# Minibinder design against Corallincola polyhydroxyalkanoic acid synthase

Target, polyhydroxyalkanoic acid synthase from Corallincola: MAAILLVRAHDLGHDKVRELSEKVADKLAEKYGIEWQWQEELLIFTHDGGADGHLRPTEHQLEISIKLGFMLSLFKDSIETSINEQLDRLLS

Starting minibinder: MNKLAEAYVEFFKNATGEQVYKLIDLMEKLLKEHPDLGKPPERKKDGTIILVIDNPKLDFYARVIVKGDYAYVDVNGTKFRVPLN

Folding the sequences together gives this model.
Amino acid sequence: MAAILLVRAHDLGHDKVRELSEKVADKLAEKYGIEWQWQEELLIFTHDGGADGHLRPTEHQLEISIKLGFMLSLFKDSIETSINEQLDRLLS
Amino acid sequence: MNKLAEAYVEFFKNATGEQVYKLIDLMEKLLKEHPDLGKPPERKKDGTIILVIDNPKLDFYARVIVKGDYAYVDVNGTKFRVPLN
Repeated sequence: MAAILLVRAHDLGHDKVRELSEKVADKLAEKYGIEWQWQEELLIFTHDGGADGHLRPTEHQLEISIKLGFMLSLFKDSIETSINEQLDRLLS
Repeated sequence: MNKLAEAYVEFFKNATGEQVYKLIDLMEKLLKEHPDLGKPPERKKDGTIILVIDNPKLDFYARVIVKGDYAYVDVNGTKFRVPLN
């Protein structure tokens, strides 16, 4: 099955990187129906069709790790492109 | 050797009718946003449903035709039918 692993640097600070994290997650929810919620410092991703993962914002990095089941693996490139486009826009 | 195609074949071979219909509904939602992978399923007046997914980048093709008591499945040339009842 497919996986997405992305790491990006940032200098936004804690509050701004959490806001950015929510914007990325909202795009994924809008386009793919991927659900999300905060669990302490991790933004957790889930999907009934077979996805789970997290977004980990730290002081200087944003890590995204998503494991895709067989249904969403068909859309791996689209999902990864959407994440990268949002990160490019928001971290300019 | 295509593991994604193998996973879809395994799913359909073990699926109930309810699970087949749920997959079709999920694919309809996803394909509306991703027309490069295929069109949303066609739903005919007689109850026939036709789903086609063609992703050449992944070497993946699937056609699922729901008609009467069966779903007729073709995933990368592996053809079989699934009872829906």

All structures and effects on binding were computed predictions rather than measurements.

## The hydrophobic patch around target M71, L74 and F75

The first variant carried the binder mutations N55→D and L58→V. N55 in strand 2 had grazed target L74, and loop residue L58 had packed against it. The pair lowered predicted affinity, so the starting design remained the baseline. No reliable binding pose emerged, but a new charge and a shorter side chain may have suited that leucine poorly.

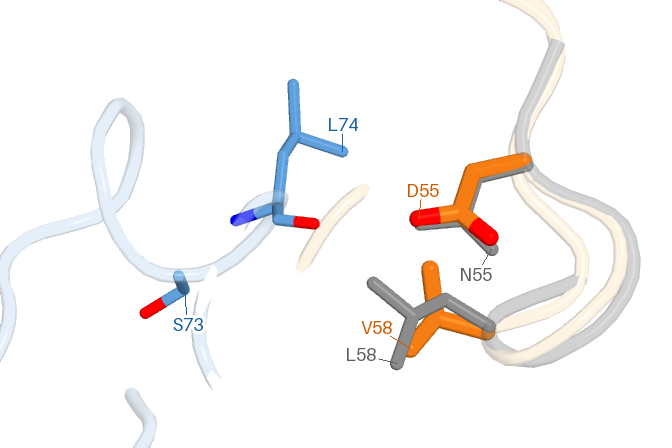
L58→V and N55→D overlaid on the earlier pose near target S73 and L74, with old side chains gray, new ones orange and target residues blue. Dashes in these pictures mark polar contacts in a single prediction; the text follows the consensus of the predictions, so the two can differ.

L4→S, M27→W and I53→M changed three hydrophobic residues. L4 in helix 1 had touched target F70 and L74, M27 in helix 2 target M71 and F75, and I53 in strand 2 target L74. This variant was predicted to be a far weaker binder and could not be placed with confidence. Lost packing or crowding could have been responsible.

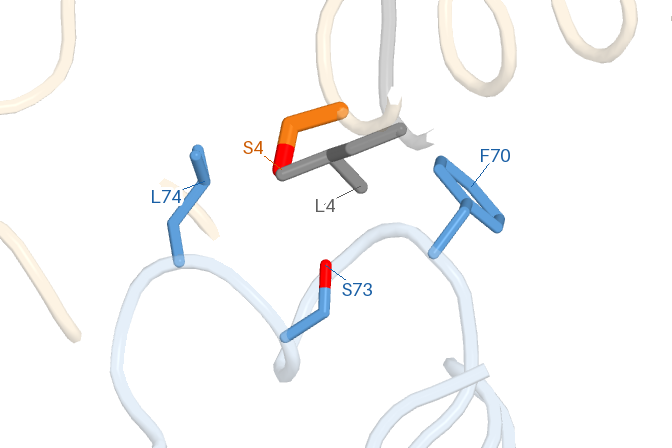
L4→S beside target F70, S73 and L74.

I53→F enlarged a side chain resting on target L74, while K57→R altered a loop residue with no steady contact. Predicted binding was impaired, and the pose was too uncertain to show why.

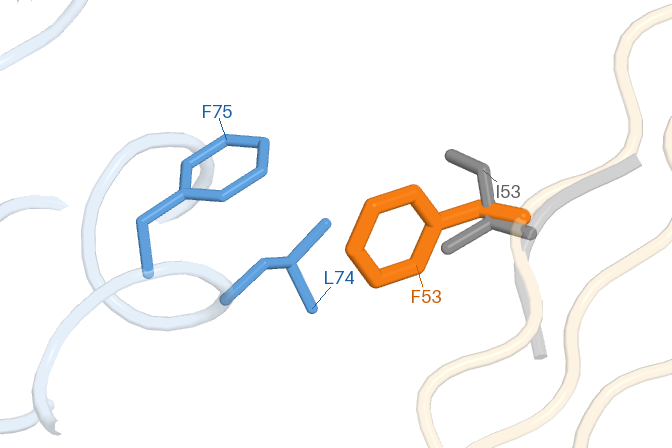
I53→F near target L74 and F75.

Q19→E, M27→L and E33→I all lay in helix 2. Q19 had lacked a stable contact, M27 had covered target M71 and F75, and E33 had brushed target K31. Together they raised predicted affinity and became the baseline. L27 kept the methionine's partners, binder H34 gained a hydrogen bond to the backbone of target K31, and binder K57 formed a salt bridge with target D77. The less flexible leucine may have filled the site more economically, although its effect was not isolated.

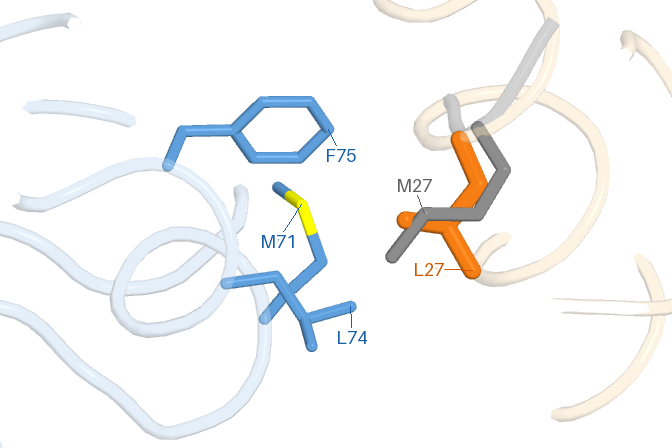
M27→L with target M71, L74 and F75.

Next came L23→F, L30→M and V52→I. In helix 2, L23 had met target F70 and M71, and L30 target Y32, M71 and F75; V52 in strand 2 had no regular partner. The variant was modelled as a weaker binder than the baseline. F23 kept its contacts, but M30 no longer reached target M71 and the salt bridge to target D77 disappeared, perhaps reflecting a shift in how helix 2 sat.

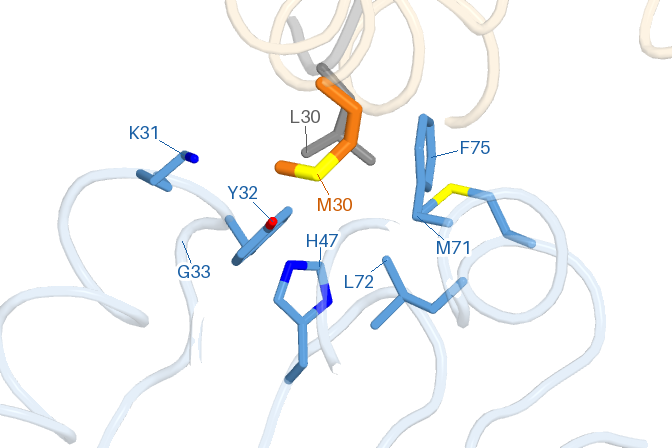
L30→M among target Y32, H47, M71, L72 and F75.

A7→E, L23→A and L58→K followed. A7 in helix 1 had touched target M1 and F70, L23 target F70 and M71, and L58 target L74. Computed binding improved, and all three were carried forward. E7 stayed on target F70 and K58 on target L74, while A23 only skimmed target M71. Binder F11 now packed against that methionine and binder Y8 hydrogen-bonded to its backbone, so the small alanine may have let helix 1 settle closer.

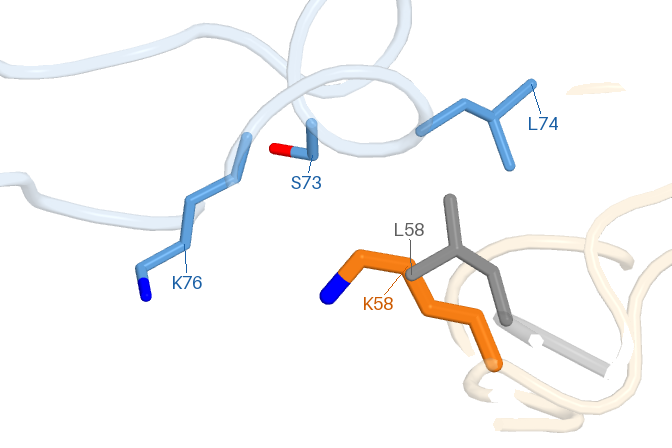
L58→K beside target S73, L74 and K76.

## Target Y32, S78 and the F70 side

E7→Q and L30→R replaced a glutamate on target F70 and a leucine against target Y32, L72 and F75. They sharply lowered predicted affinity. R30 kept those neighbors and hydrogen-bonded to target H47, but target L74 lost its backbone hydrogen bond from binder N55 and its packing with binder K58. Placing a charge among hydrophobic side chains probably cost more than the new bond returned.

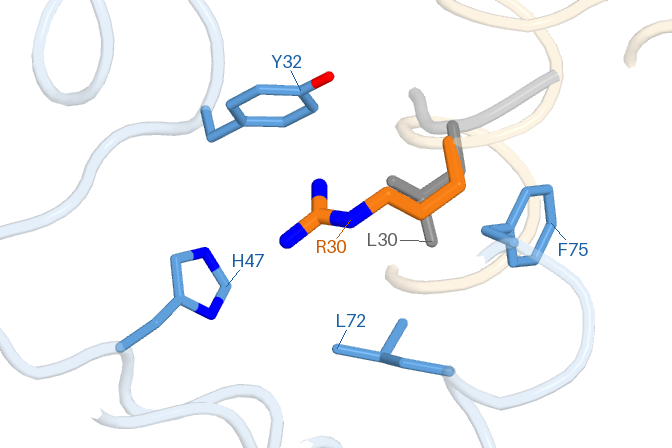
L30→R among target Y32, H47, L72 and F75.

D36→E lengthened a loop residue that had scarcely reached target S78, and D54→R reversed a charge in strand 2 that had no steady contact. This variant was a stronger predicted binder and became the baseline. E36 hydrogen-bonded to target S78, plausibly thanks to its extra methylene. R54 still had no regular partner, though an indirect contribution remained possible.

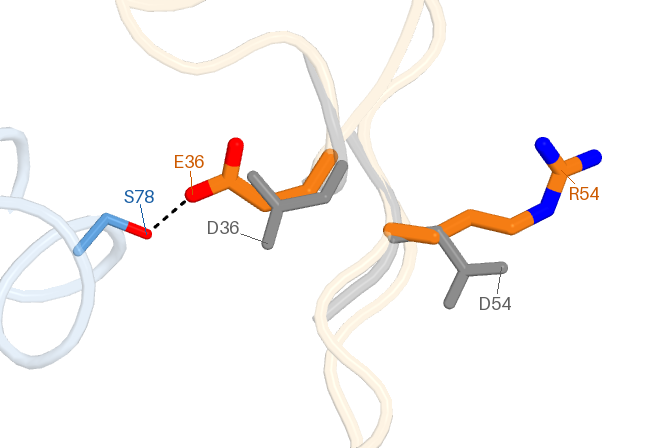
D36→E and D54→R, shown with target S78.

E7→M, Y8→L and A23→W were combined. E7 had lain on target F70 and A23 on target M71, while Y8 had touched both and bonded to the methionine's backbone. Modelled binding was severely impaired. L8 retained only target F70, and binder N55 and K58 came away from target L74. Losing the tyrosine's ring and hydroxyl was a likely cause, though bulky W23 could also have interfered.

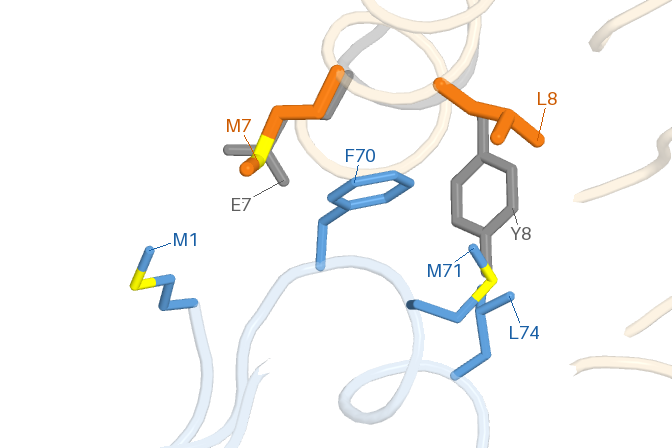
Y8→L and E7→M near target M1, F70, M71 and L74.

Y8→V replaced the same tyrosine, alongside L37→Y at a loop position that had contacted target L74 and F75. Predicted affinity fell steeply, and no trustworthy pose remained. The result was consistent with a need for Y8, without separating the two mutations.

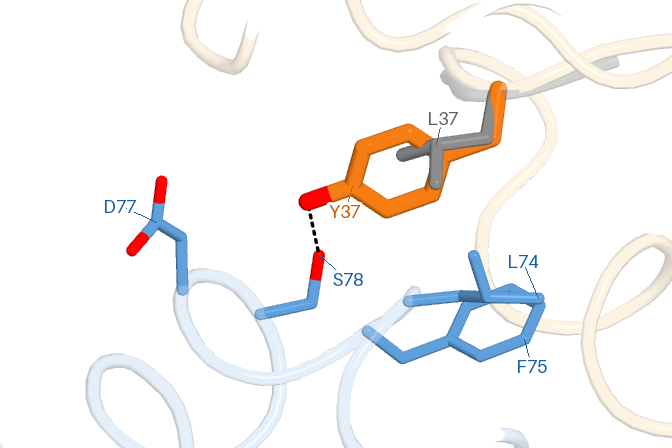
L37→Y near target L74, F75, D77 and S78.

L4→I and L26→V introduced β-branched residues into helices 1 and 2. L4 had spanned target F70 and L74, and L26 target G49, M71 and L72. The variant was computed to be a much weaker binder. I4 kept only target L74, V26 kept only target M71, and binder Y8 lost its hydrogen bond. Leucine's reach and suitability for helices may have mattered at either site.

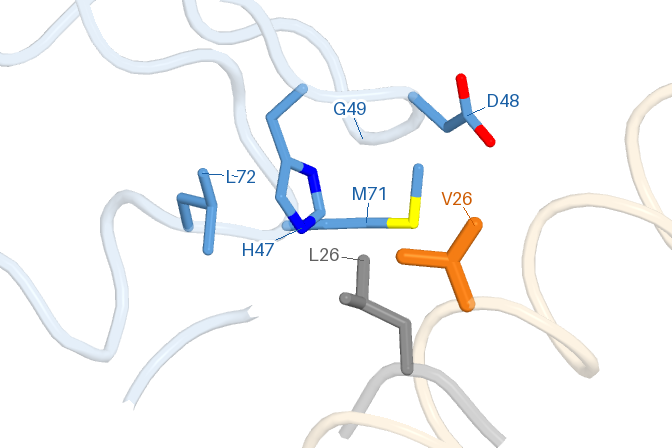
L26→V with target H47, G49, M71 and L72.

E7→M, L27→Y and H34→M came next. E7 had touched target F70 and L27 target F75, while loop residue H34 had hydrogen-bonded to target Y32 and nestled against target Y32, F75 and S78. Predicted binding was greatly impaired. M7 and Y27 held their partners, but M34 touched only target S78, and binder F11 and A23 lost target M71. The missing histidine bond and extra bulk at position 27 were both plausible causes.

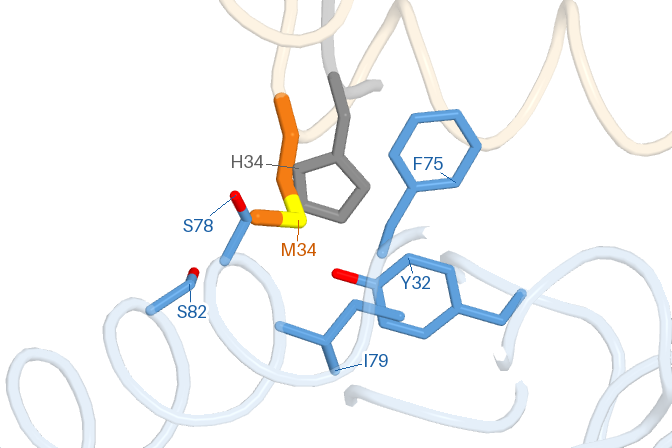
H34→M among target Y32, F75, S78, I79 and S82.

E7→Q, F11→H and F60→M altered residues lying, respectively, on target F70, on target F70 and M71, and on target L74. They left predicted affinity about the same, and the baseline was retained. Each replacement kept the same partners, suggesting that histidine could supply the ring in helix 1 and methionine the hydrophobic surface in strand 3.

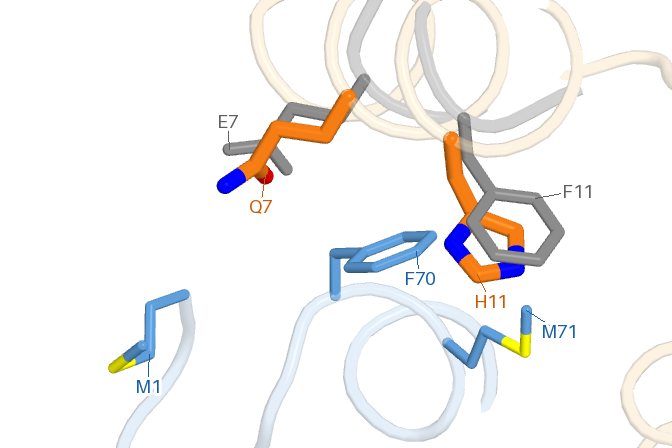
F11→H and E7→Q beside target M1, F70 and M71.

## The pocket at target L72 and the interface rim

L30→I, K57→R and F60→L were tested together. L30 had sat against target Y32, L72 and F75, K57 had grazed target D77, and F60 had covered target L74. This was a far weaker predicted binder than the baseline. With no dependable pose, contacts could not explain why such conservative mutations cost so much.

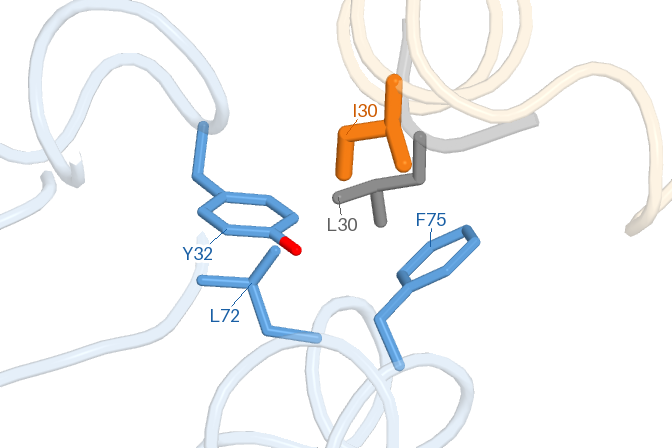
L30→I with target Y32, L72 and F75.

L30→Y put a ring in that pocket, while N55→D changed an amide that had touched target L74 and bonded to its backbone. Computed binding was impaired. Y30 additionally reached target H47 and I79, but D55 lost the hydrogen bond. Aspartate's inability to donate that bond offered one explanation, which would also fit the first variant.

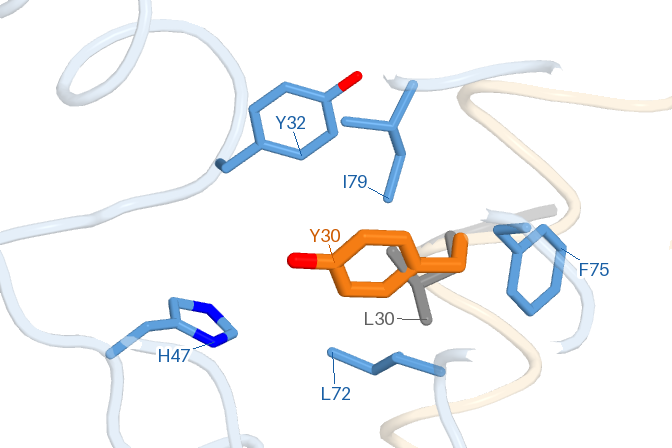
L30→Y among target Y32, H47, L72, F75 and I79.

I33→Y, E36→D and K57→R changed the rim, where I33 had leaned on target K31 and Y32, E36 had bonded to target S78, and K57 had brushed target D77. The mutations greatly lowered predicted affinity. R57 formed a salt bridge with target D77, but Y33 lost target Y32 and D36 lost target S78. Those losses may have outweighed the new charge pair.

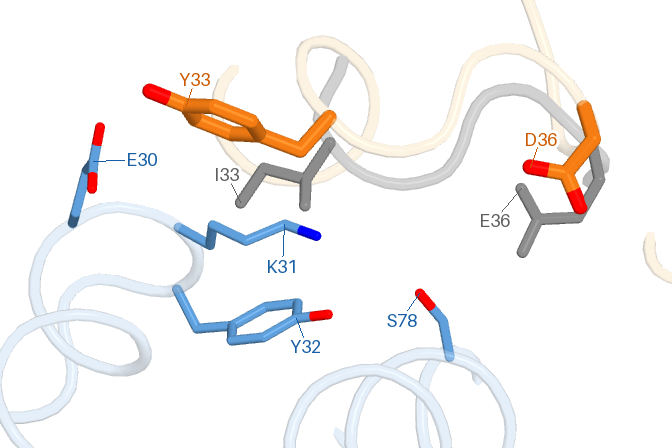
I33→Y and E36→D near target E30, K31, Y32 and S78.

F11→I and N55→L replaced the ring on target F70 and M71 and the amide bonded to target L74. The variant was modelled as a much weaker binder. I11 lost target M71, and L55 touched target L74 without a hydrogen bond. Hydrophobicity alone apparently could not replace the ring, the amide or both.

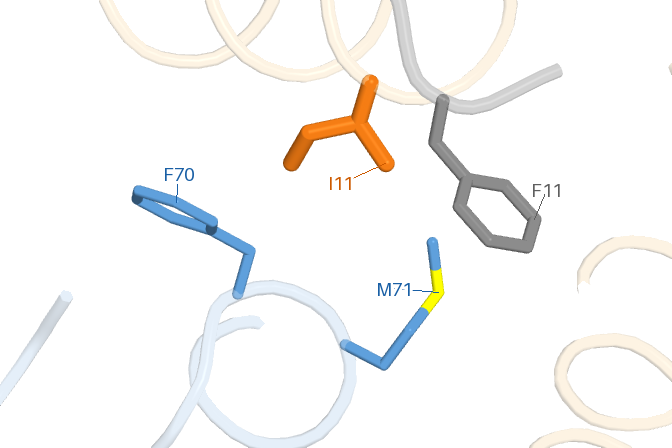
F11→I beside target F70 and M71.

L37→D put a charge where leucine had contacted target L74 and F75, and K67→D changed a strand 3 residue with no stable contact. Predicted binding improved, making this the baseline. D37 stayed against target F75 and gained a hydrogen bond to target S78, while D67 remained without a partner. A polar residue probably suited this edge, though the mutations were not tested separately.

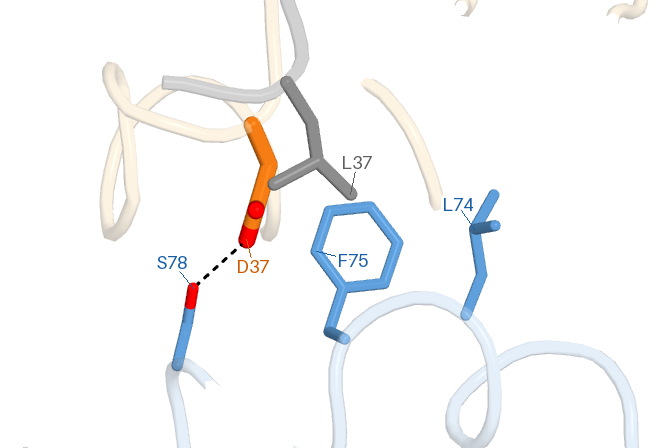
L37→D near target L74, F75 and S78.

L30→W and L31→M changed adjacent leucines in helix 2, the first against target Y32, L72 and F75 and the second against target F75. They lowered predicted affinity and were not kept. W30 added target H47 and I79, and M31 kept its partner. As with Y30, wider contact came without benefit, perhaps because a large ring fitted the pocket less comfortably.

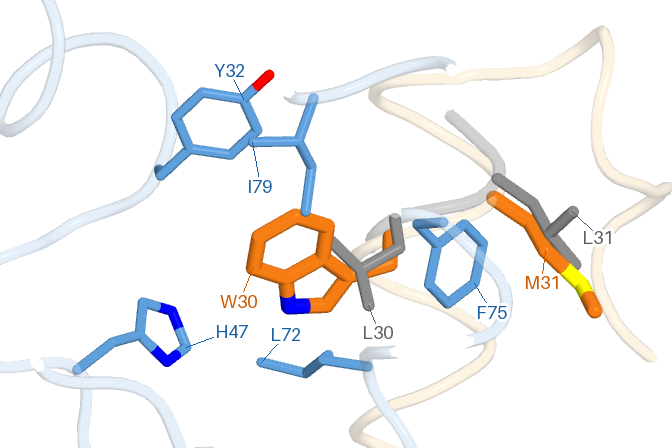
L30→W and L31→M with target Y32, H47, L72, F75 and I79.

## The whole interface

The best design carried A7→E, Q19→E, L23→A, M27→L, E33→I, D36→E, L37→D, D54→R, L58→K and K67→D, and was predicted to bind far better than the start, with a confidently modelled interface.

Final sequence: MNKLAEEYVEFFKNATGEEVYKAIDLLEKLLKIHPEDGKPPERKKDGTIILVIRNPKKDFYARVIVDGDYAYVDVNGTKFRVPLN

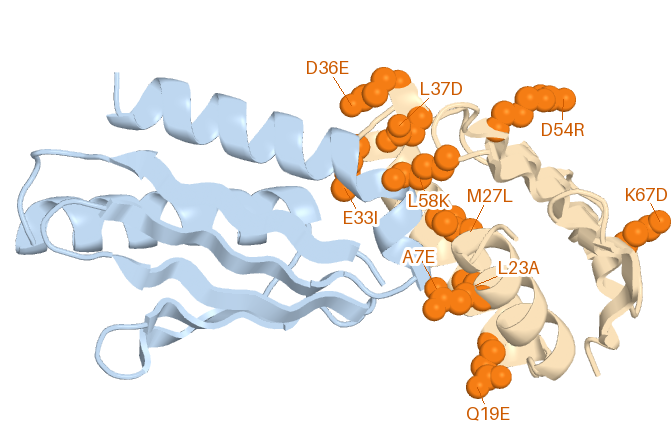
The final complex, with the target pale blue, the binder pale orange and side chains that differ from the start as orange spheres.

The predictions favored a binder that covered target F70, M71, L72, L74 and F75 with leucines at positions 4, 26, 27, 30 and 31, tyrosine at 8, a ring at 11 and hydrophobic residues at 53 and 60, with a small residue at 23. At the rim they favored binder I33 against target K31 and Y32, along with hydrogen bonds from binder H34 to target Y32, binder N55 to the backbone of target L74, and binder E36 and D37 to target S78.

Because mutations came in groups, the changes to avoid were inferred from combinations. The predictions disfavored variants that replaced binder Y8, L30, H34 or N55, put large rings at 23 or 27, introduced β-branching at 4 and 26, or placed arginine at 57. Neither extra contacts at position 30 nor a salt bridge to target D77 reliably signalled better predicted binding.